# Tuning a nanobody against a bacterial S-adenosylmethionine tRNA ribosyltransferase

The starting design is a nanobody with no reliably predicted position on its target, a bacterial S-adenosylmethionine tRNA ribosyltransferase, or possibly one domain of it. All structures and binding outcomes here come from a predictive model, not from measurement.

Target sequence: MGTLEDMVIAACVLEMARERGPGKTLCPSEVARRLDPEDWEPLMPRVRLAAAKLAAERKVRVTQQGVEVDPLLVSGPFRIGVVAAE

Starting nanobody: QVQLQESGGGLVQAGGSLTLSCAVSGLTFSSYNMGWFRQAPGKEREFVAAIDYVEDTTYYTDSVKGRFTISRDNAKNTVFLQMNSLKPEDTAVYYCAAFRILRRLSPSGNPVEFYWGQGTQVTVSS

Predicted starting complex, target first:
Amino acid sequence: MGTLEDMVIAACVLEMARERGPGKTLCPSEVARRLDPEDWEPLMPRVRLAAAKLAAERKVRVTQQGVEVDPLLVSGPFRIGVVAAE
Amino acid sequence: QVQLQESGGGLVQAGGSLTLSCAVSGLTFSSYNMGWFRQAPGKEREFVAAIDYVEDTTYYTDSVKGRFTISRDNAKNTVFLQMNSLKPEDTAVYYCAAFRILRRLSPSGNPVEFYWGQGTQVTVSS
Repeated sequence: MGTLEDMVIAACVLEMARERGPGKTLCPSEVARRLDPEDWEPLMPRVRLAAAKLAAERKVRVTQQGVEVDPLLVSGPFRIGVVAAE
Repeated sequence: QVQLQESGGGLVQAGGSLTLSCAVSGLTFSSYNMGWFRQAPGKEREFVAAIDYVEDTTYYTDSVKGRFTISRDNAKNTVFLQMNSLKPEDTAVYYCAAFRILRRLSPSGNPVEFYWGQGTQVTVSS
């Protein structure tokens, strides 16, 4: 179920990926710090979940070491980017 | 002064359709993300649909996907929610919202600017 905060987080993920542009990526901590620079670490699980949902809907691309992954199934840091134009 | 005014709510039988509208004034509409939220009695307000300002990318909560369509008309400063195949569980007060993620923190420290409408009642009878 979507909450107000989860929608804001998802919008932020997508906006920051678009600002970064094609061929470039960002990490979840950049989103969390944008939303709460003084206490961003507690947001990390929700940011990772938002990225996972956006990736499942093919609105962003999630990678580890350049390989597209399912962020719900991997451990460790991942990168978020725009979906390449087709 | 920012104002969001919802309209189009009412009573409809299950399986029916309604179109909600939200007219917005007092802000630069084309630079805001727009959304619809709903609140049923005894429940928290929940996200329904949103449309971003950049590419009109749409977002939906799972329970409405395939049934609801959000759209916007920047020339009329209006956001719409087309609701099809309505179910009794869609019964709620529907709120229009305008929001923007700030490039800088506001003086209050809040990174998100939100404006809310007063809501319109949608009642779906079985």

Residues are numbered sequentially along each chain, not by an antibody scheme. Every swap is in the nanobody, and each mutant is compared with its parent, the best design so far.

## Mutant 1

What comes of changing glutamate 55 to valine, threonine 58 to tyrosine and phenylalanine 99 to glycine?

Prediction: Predicted affinity decreases, and the parent stays. The first two swaps lie in the CDR2 loop and the third in CDR3, but neither design is placed firmly enough for contacts to explain the result.

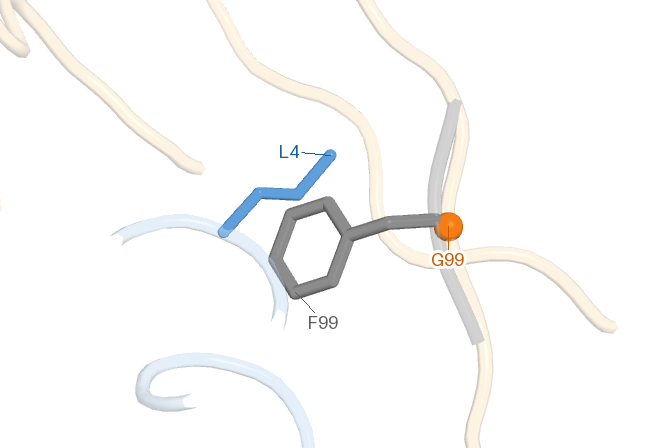
Phenylalanine 99 to glycine near target Leu4, with the parent overlaid on the mutant's pose, the old side chain gray, the new orange and the target blue. The close-ups each come from a single predicted structure, whose polar contacts are dashed; some don't hold up in repeat predictions, and the text doesn't count them.

## Mutant 2

What about asparagine 33 to leucine, phenylalanine 99 to proline and arginine 103 to phenylalanine?

Prediction: This is a poorer predicted binder and is dropped. CDR1 and CDR3 each trade a polar side chain for a hydrophobic one, proline restricts the CDR3 backbone, and the pose remains uncertain.

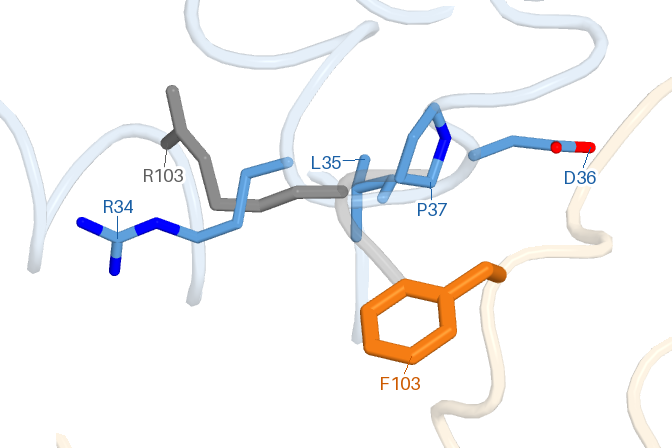
Arginine 103 to phenylalanine near target Arg34 through Pro37, with the parent overlaid.

## Mutant 3

How does tyrosine 59 to lysine fare?

Prediction: The model finds binding less likely, so tyrosine stays. A flexible, charged chain replaces a CDR2 ring, with no dependable pose to interpret.

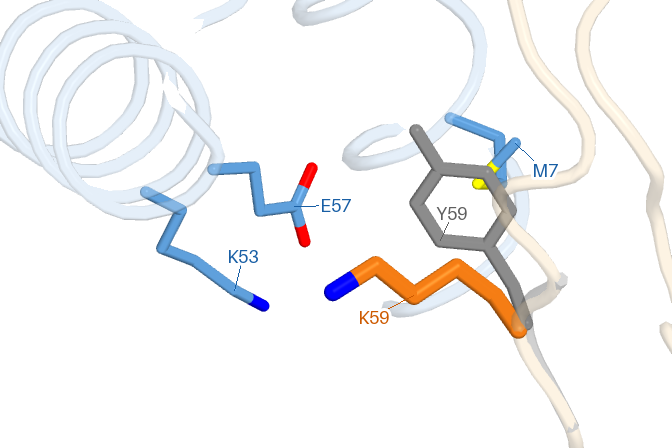
Tyrosine 59 to lysine near target Met7, Lys53 and Glu57, with the parent overlaid.

## Mutant 4

What follows from valine 54 to tryptophan, tyrosine 59 to asparagine and isoleucine 101 to tryptophan?

Prediction: Predicted affinity falls, and the swaps are discarded. CDR2 and CDR3 each gain a large ring while position 59 loses one, and the nanobody's placement stays unresolved.

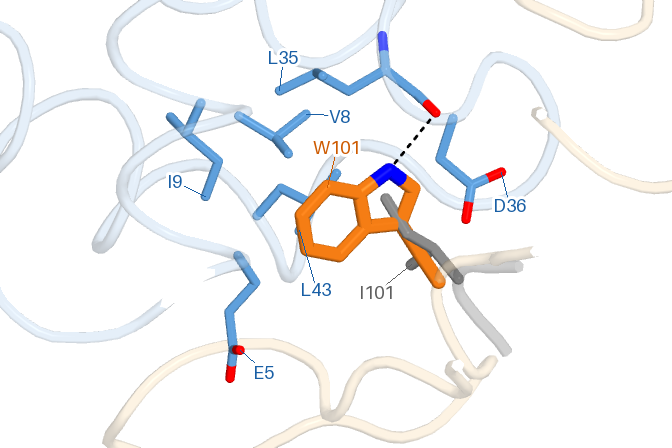
Isoleucine 101 to tryptophan near target Val8, Ile9 and Leu35, with the parent overlaid.

## Mutant 5

What does leucine 102 to valine do?

Prediction: It makes a poorer predicted binder, so leucine remains. Without a trustworthy pose, the effect of shortening this CDR3 side chain goes unexplained.

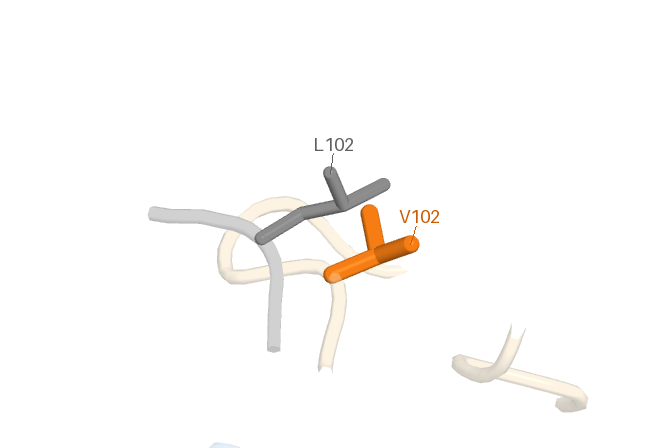
Leucine 102 to valine, with no target residue near enough to draw.

## Mutant 6

What comes of valine 54 to isoleucine together with tyrosine 59 to tryptophan?

Prediction: Predicted affinity increases greatly, and this becomes the parent. The nanobody now has a well-defined pose, with CDR2 against a target helix. Ile54 rests on target Glu15 and Arg18, while Trp59 covers target Met7, Ala10, Ala11, Leu14 and Leu54. Its broad ring plausibly suits that hydrophobic patch, though the credit cannot be divided between the swaps.

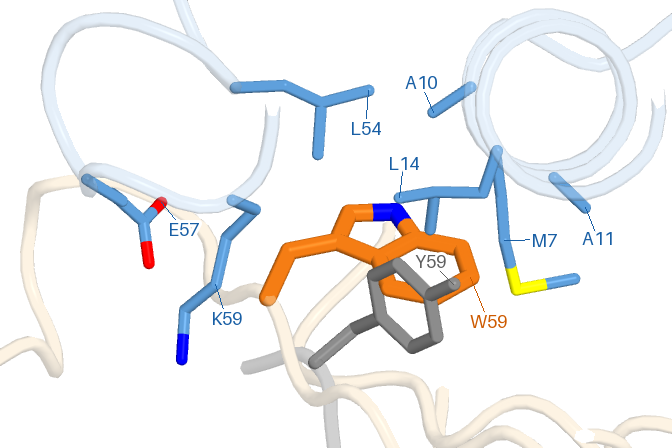
Tyrosine 59 to tryptophan among target Met7, Ala10, Ala11, Leu14 and Leu54.

## Mutant 7

How do tyrosine 53 to lysine and tryptophan 59 to tyrosine fare?

Prediction: The mutant is less likely to bind, by the model, and is set aside. In CDR2, position 53 only grazes target Glu15 either way. The smaller Tyr59 keeps target Ala10 and Leu54 but loses Met7, Ala11 and Leu14, so reduced coverage of the patch may be responsible.

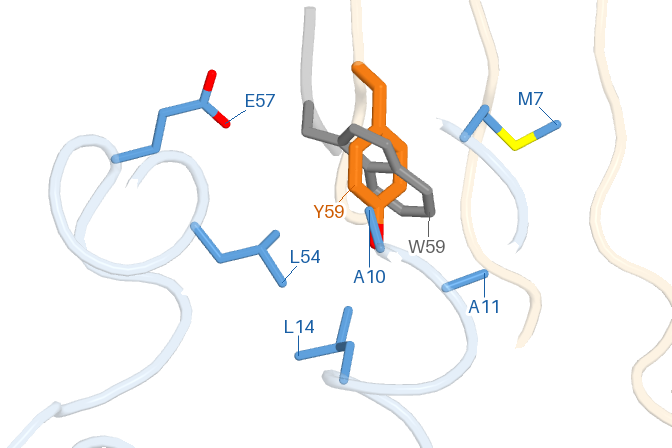
Tryptophan 59 to tyrosine among target Met7, Ala10, Ala11, Leu14 and Leu54.

## Mutant 8

What is the effect of threonine 58 to valine?

Prediction: The result is a better predicted binder and the next parent. Thr58 in CDR2 brushes target Glu57 and Lys59, whereas valine, similar in shape but nonpolar, makes no lasting contact. The benefit may be indirect: binder Tyr53 gains a hydrogen bond to target Glu15, and binder Asp56 a salt bridge and backbone hydrogen bond to target Lys59, although some CDR2 packing is lost.

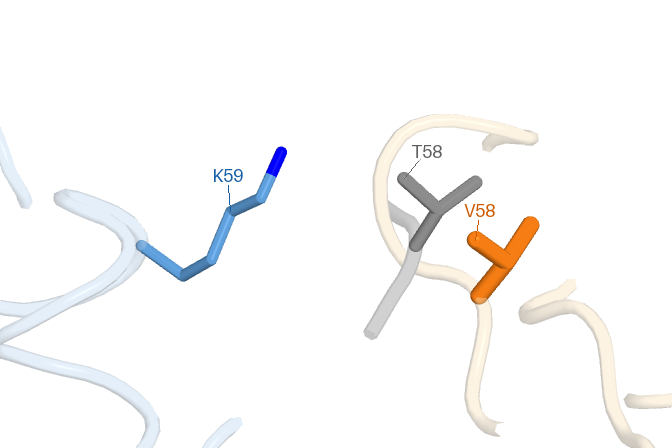
Threonine 58 to valine beside target Lys59.

## Mutant 9

What does proline 111 to methionine do?

Prediction: Predicted affinity decreases, so proline stays. Both CDR3 residues lie against target Leu35, and methionine also reaches target Arg34. The added contact does not explain the decline, but shows that touching more is no guarantee of improvement.

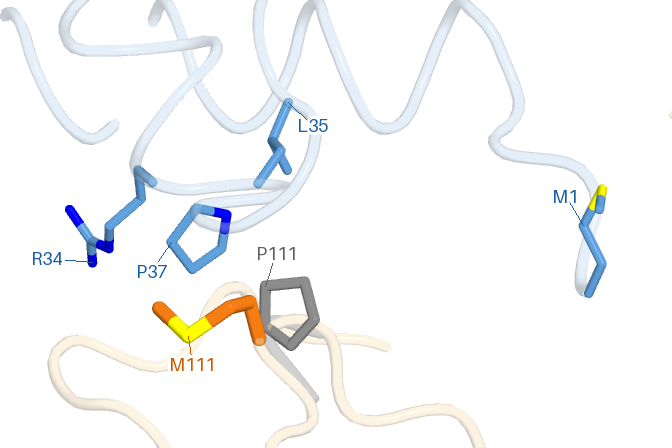
Proline 111 to methionine near target Arg34 and Leu35.

## Mutant 10

What about asparagine 33 to glycine, phenylalanine 99 to valine and valine 112 to proline?

Prediction: Binding becomes far less likely, by the model, and the parent stands. In the parent, Asn33 skims target Ala11, Phe99 meets target Met7 and Val112 meets target Val8. The mutant has no reliable pose. Lost bulk or altered loop flexibility could be at fault, but no single swap can be blamed.

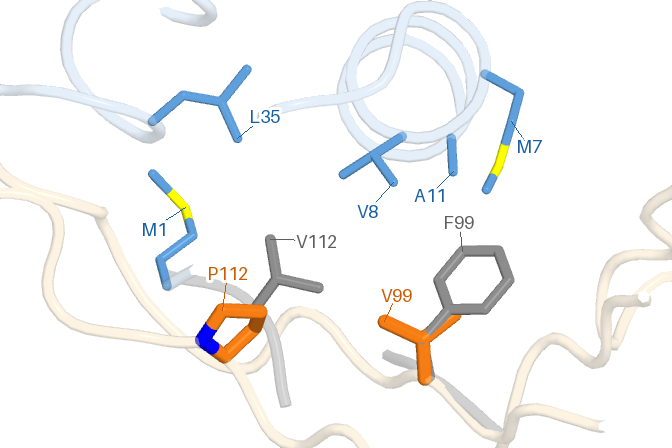
Phenylalanine 99 to valine and valine 112 to proline, laid onto the parent's pose near target Met7 and Val8.

## Mutant 11

How does asparagine 110 to tyrosine fare?

Prediction: It gives a poorer predicted binder and is not kept. Asn110 in CDR3 hardly reaches target Met1, while tyrosine settles against it. That closer contact offers no clear reason for the loss.

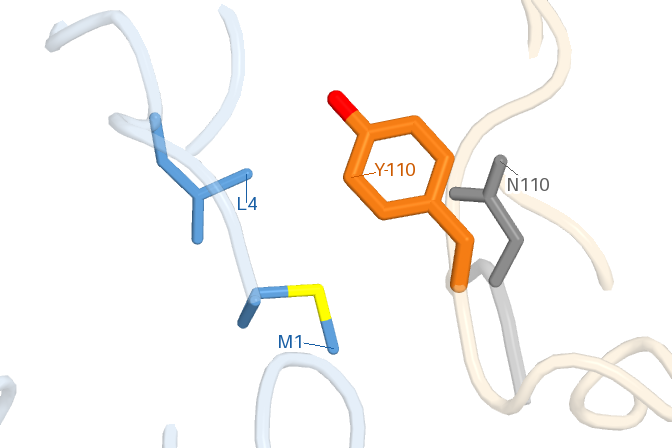
Asparagine 110 to tyrosine near target Met1 and Leu4.

## Mutant 12

What follows from tyrosine 53 to arginine?

Prediction: Predicted affinity increases, and arginine is carried forward. A salt bridge to target Glu15 replaces tyrosine's hydrogen bond, apparently outweighing the nearby positive charge of target Arg18. Lysine forms no such bridge in mutant 7, so arginine's reach and shape may matter, though other residues differ there too.

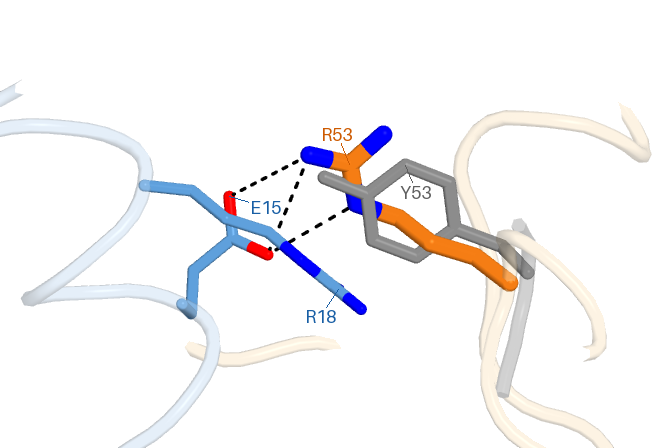
Tyrosine 53 to arginine beside target Glu15 and Arg18.

## Mutant 13

What comes of threonine 57 to asparagine with tryptophan 59 to leucine?

Prediction: Predicted affinity drops sharply, and both swaps are rejected. In the parent's CDR2, Thr57 leans on target Leu14, and Trp59 spans target Met7, Ala10, Ala11 and Leu14. Neither replacement holds a steady contact, the nanobody shifts, and its Arg53 salt bridge disappears. The hydrophobic patch seems to anchor the loop.

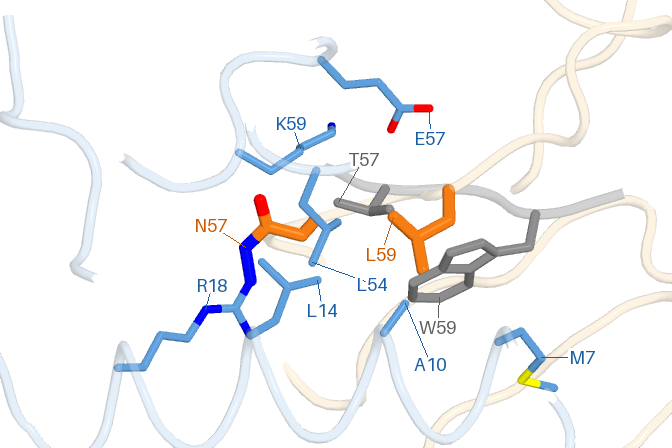
Threonine 57 to asparagine and tryptophan 59 to leucine near target Met7, Ala10 and Leu14.

## Mutant 14

How do aspartate 52 to glutamate, aspartate 56 to glycine and arginine 103 to lysine fare?

Prediction: This is a far poorer predicted binder, so the parent remains. In CDR2, the longer Glu52 keeps the salt bridge to target Arg18 and touches target Leu14, but approaches the like-charged target Glu15. Gly56 loses aspartate's bridge to target Arg18 and backbone hydrogen bond to target Lys59. Position 103 in CDR3 makes only glancing contact either way, so disturbed CDR2 charge pairing is a plausible cause.

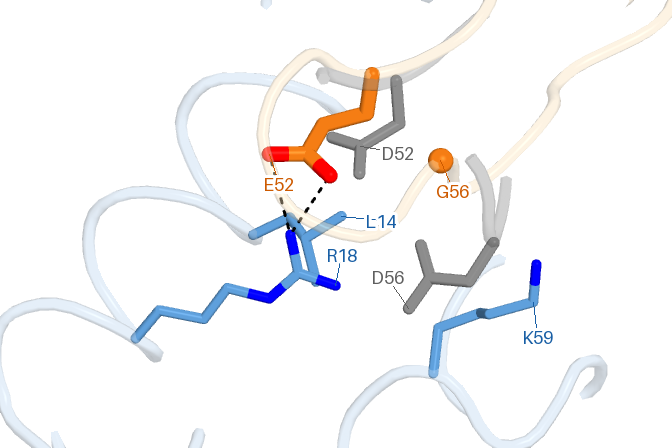
Aspartate 52 to glutamate and aspartate 56 to glycine near target Leu14, Arg18 and Lys59.

## Mutant 15

What about glutamate 55 to glycine, leucine 105 to proline and phenylalanine 114 to tryptophan?

Prediction: The model finds binding more likely, and all three swaps join the parent. Position 55 has no stable contact before or after, and position 105 gives up a faint one with target Pro37. In CDR3, Trp114 sits on target Val8, as phenylalanine does. Binder Phe99 now reaches target Val8 and Ala11, while binder Val112 eases off Val8. This repacking may help, but no swap is tested alone.

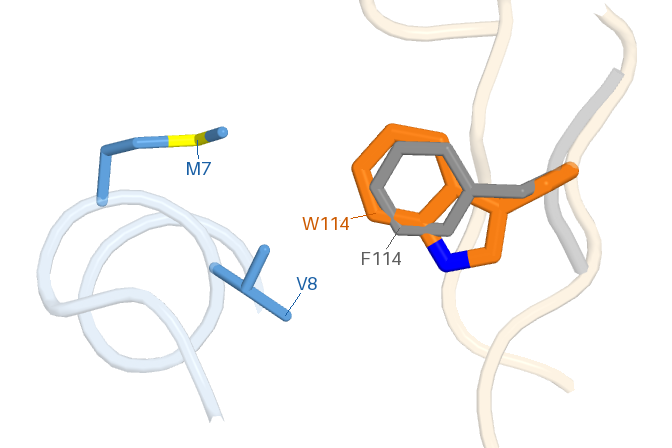
Phenylalanine 114 to tryptophan beside target Met7 and Val8.

## Mutant 16

What is the effect of proline 111 to alanine?

Prediction: Predicted affinity is about unchanged, and proline is retained. Alanine preserves the contact with target Leu35. Taken with methionine's result, this suggests that compactness matters more here than proline's rigidity.

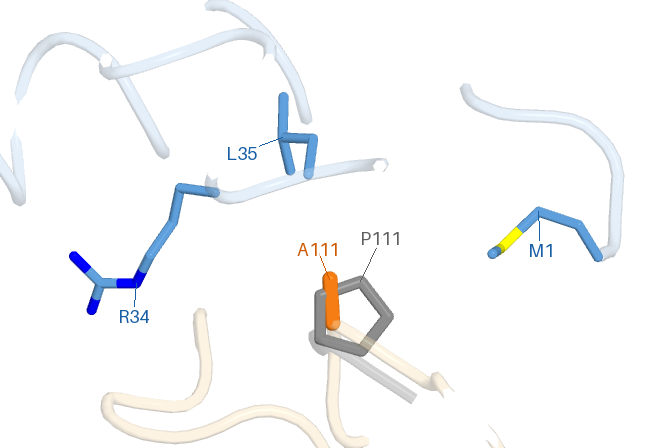
Proline 111 to alanine near target Arg34 and Leu35.

## Mutant 17

What does phenylalanine 99 to valine do alone?

Prediction: The mutant is a poorer predicted binder, so phenylalanine stays. The ring spans target Met7, Val8 and Ala11, whereas valine reaches only Met7. New contacts elsewhere, including a hydrogen bond from binder Asn33 to target Glu15, apparently fail to compensate.

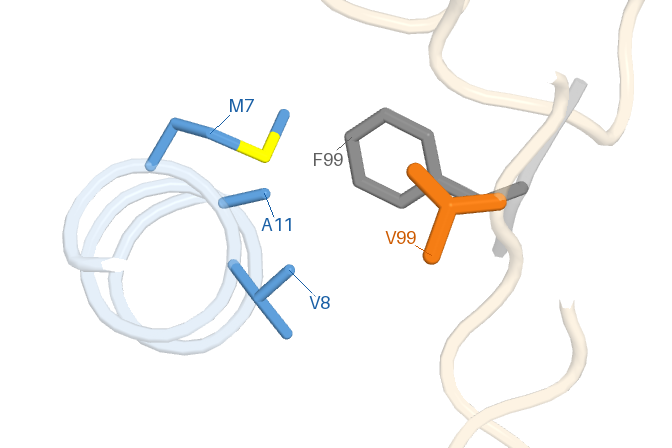
Phenylalanine 99 to valine beside target Met7, Val8 and Ala11.

## Mutant 18

How does valine 112 to alanine fare?

Prediction: Binding is about equally likely, by the model, and the parent is kept. Val112 in CDR3 only skims target Val8 and Leu35, so alanine, with no steady contact, probably has little to lose.

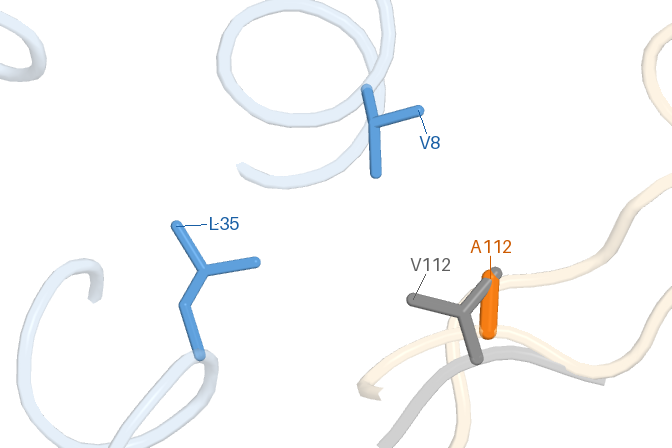
Valine 112 to alanine near target Val8 and Leu35.

## What does this target want from a binder?

The best design is mutant 15, a far better predicted binder than the start, with a confidently modelled interface. It carries the new residues Arg53, Ile54, Gly55, Val58, Trp59, Pro105 and Trp114.

Final nanobody: QVQLQESGGGLVQAGGSLTLSCAVSGLTFSSYNMGWFRQAPGKEREFVAAIDRIGDTVWYTDSVKGRFTISRDNAKNTVFLQMNSLKPEDTAVYYCAAFRILRRPSPSGNPVEWYWGQGTQVTVSS

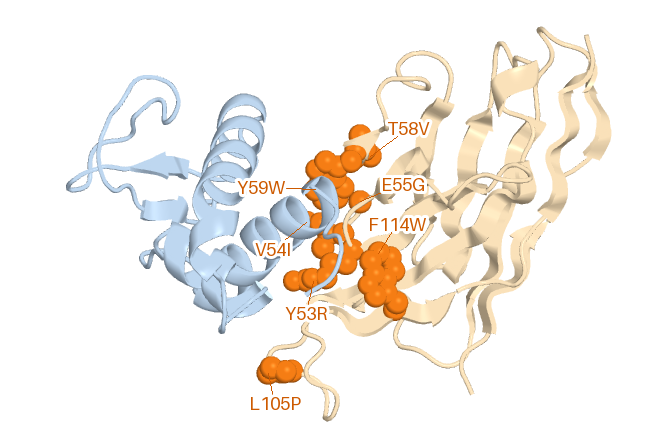
The final complex, with the target pale blue, the nanobody pale orange and side chains that differ from the start as orange spheres.

The predictions favor large aromatic side chains against the hydrophobic helix face formed by target Met7, Val8, Ala10, Ala11 and Leu14. Binder Trp59, Phe99 and Trp114 cover it, helped by Ala50, Thr57 and the framework's Phe37 and Phe47.

Beside that face, they favor matched charges: binder Asp52 with target Arg18, binder Arg53 with target Glu15, and binder Asp56 with target Lys59. The nanobody's Ile101 and Leu102 backbone meet target Arg34, and a compact residue at 111 suits target Leu35. Valine is preferred to threonine at 58, even without direct contact.

The predictions argue against smaller side chains at binder positions 59 and 99, and against added bulk at 110 and 111. On the less direct evidence of combined swaps, they also discourage lengthening Asp52 or removing the Asp56 side chain.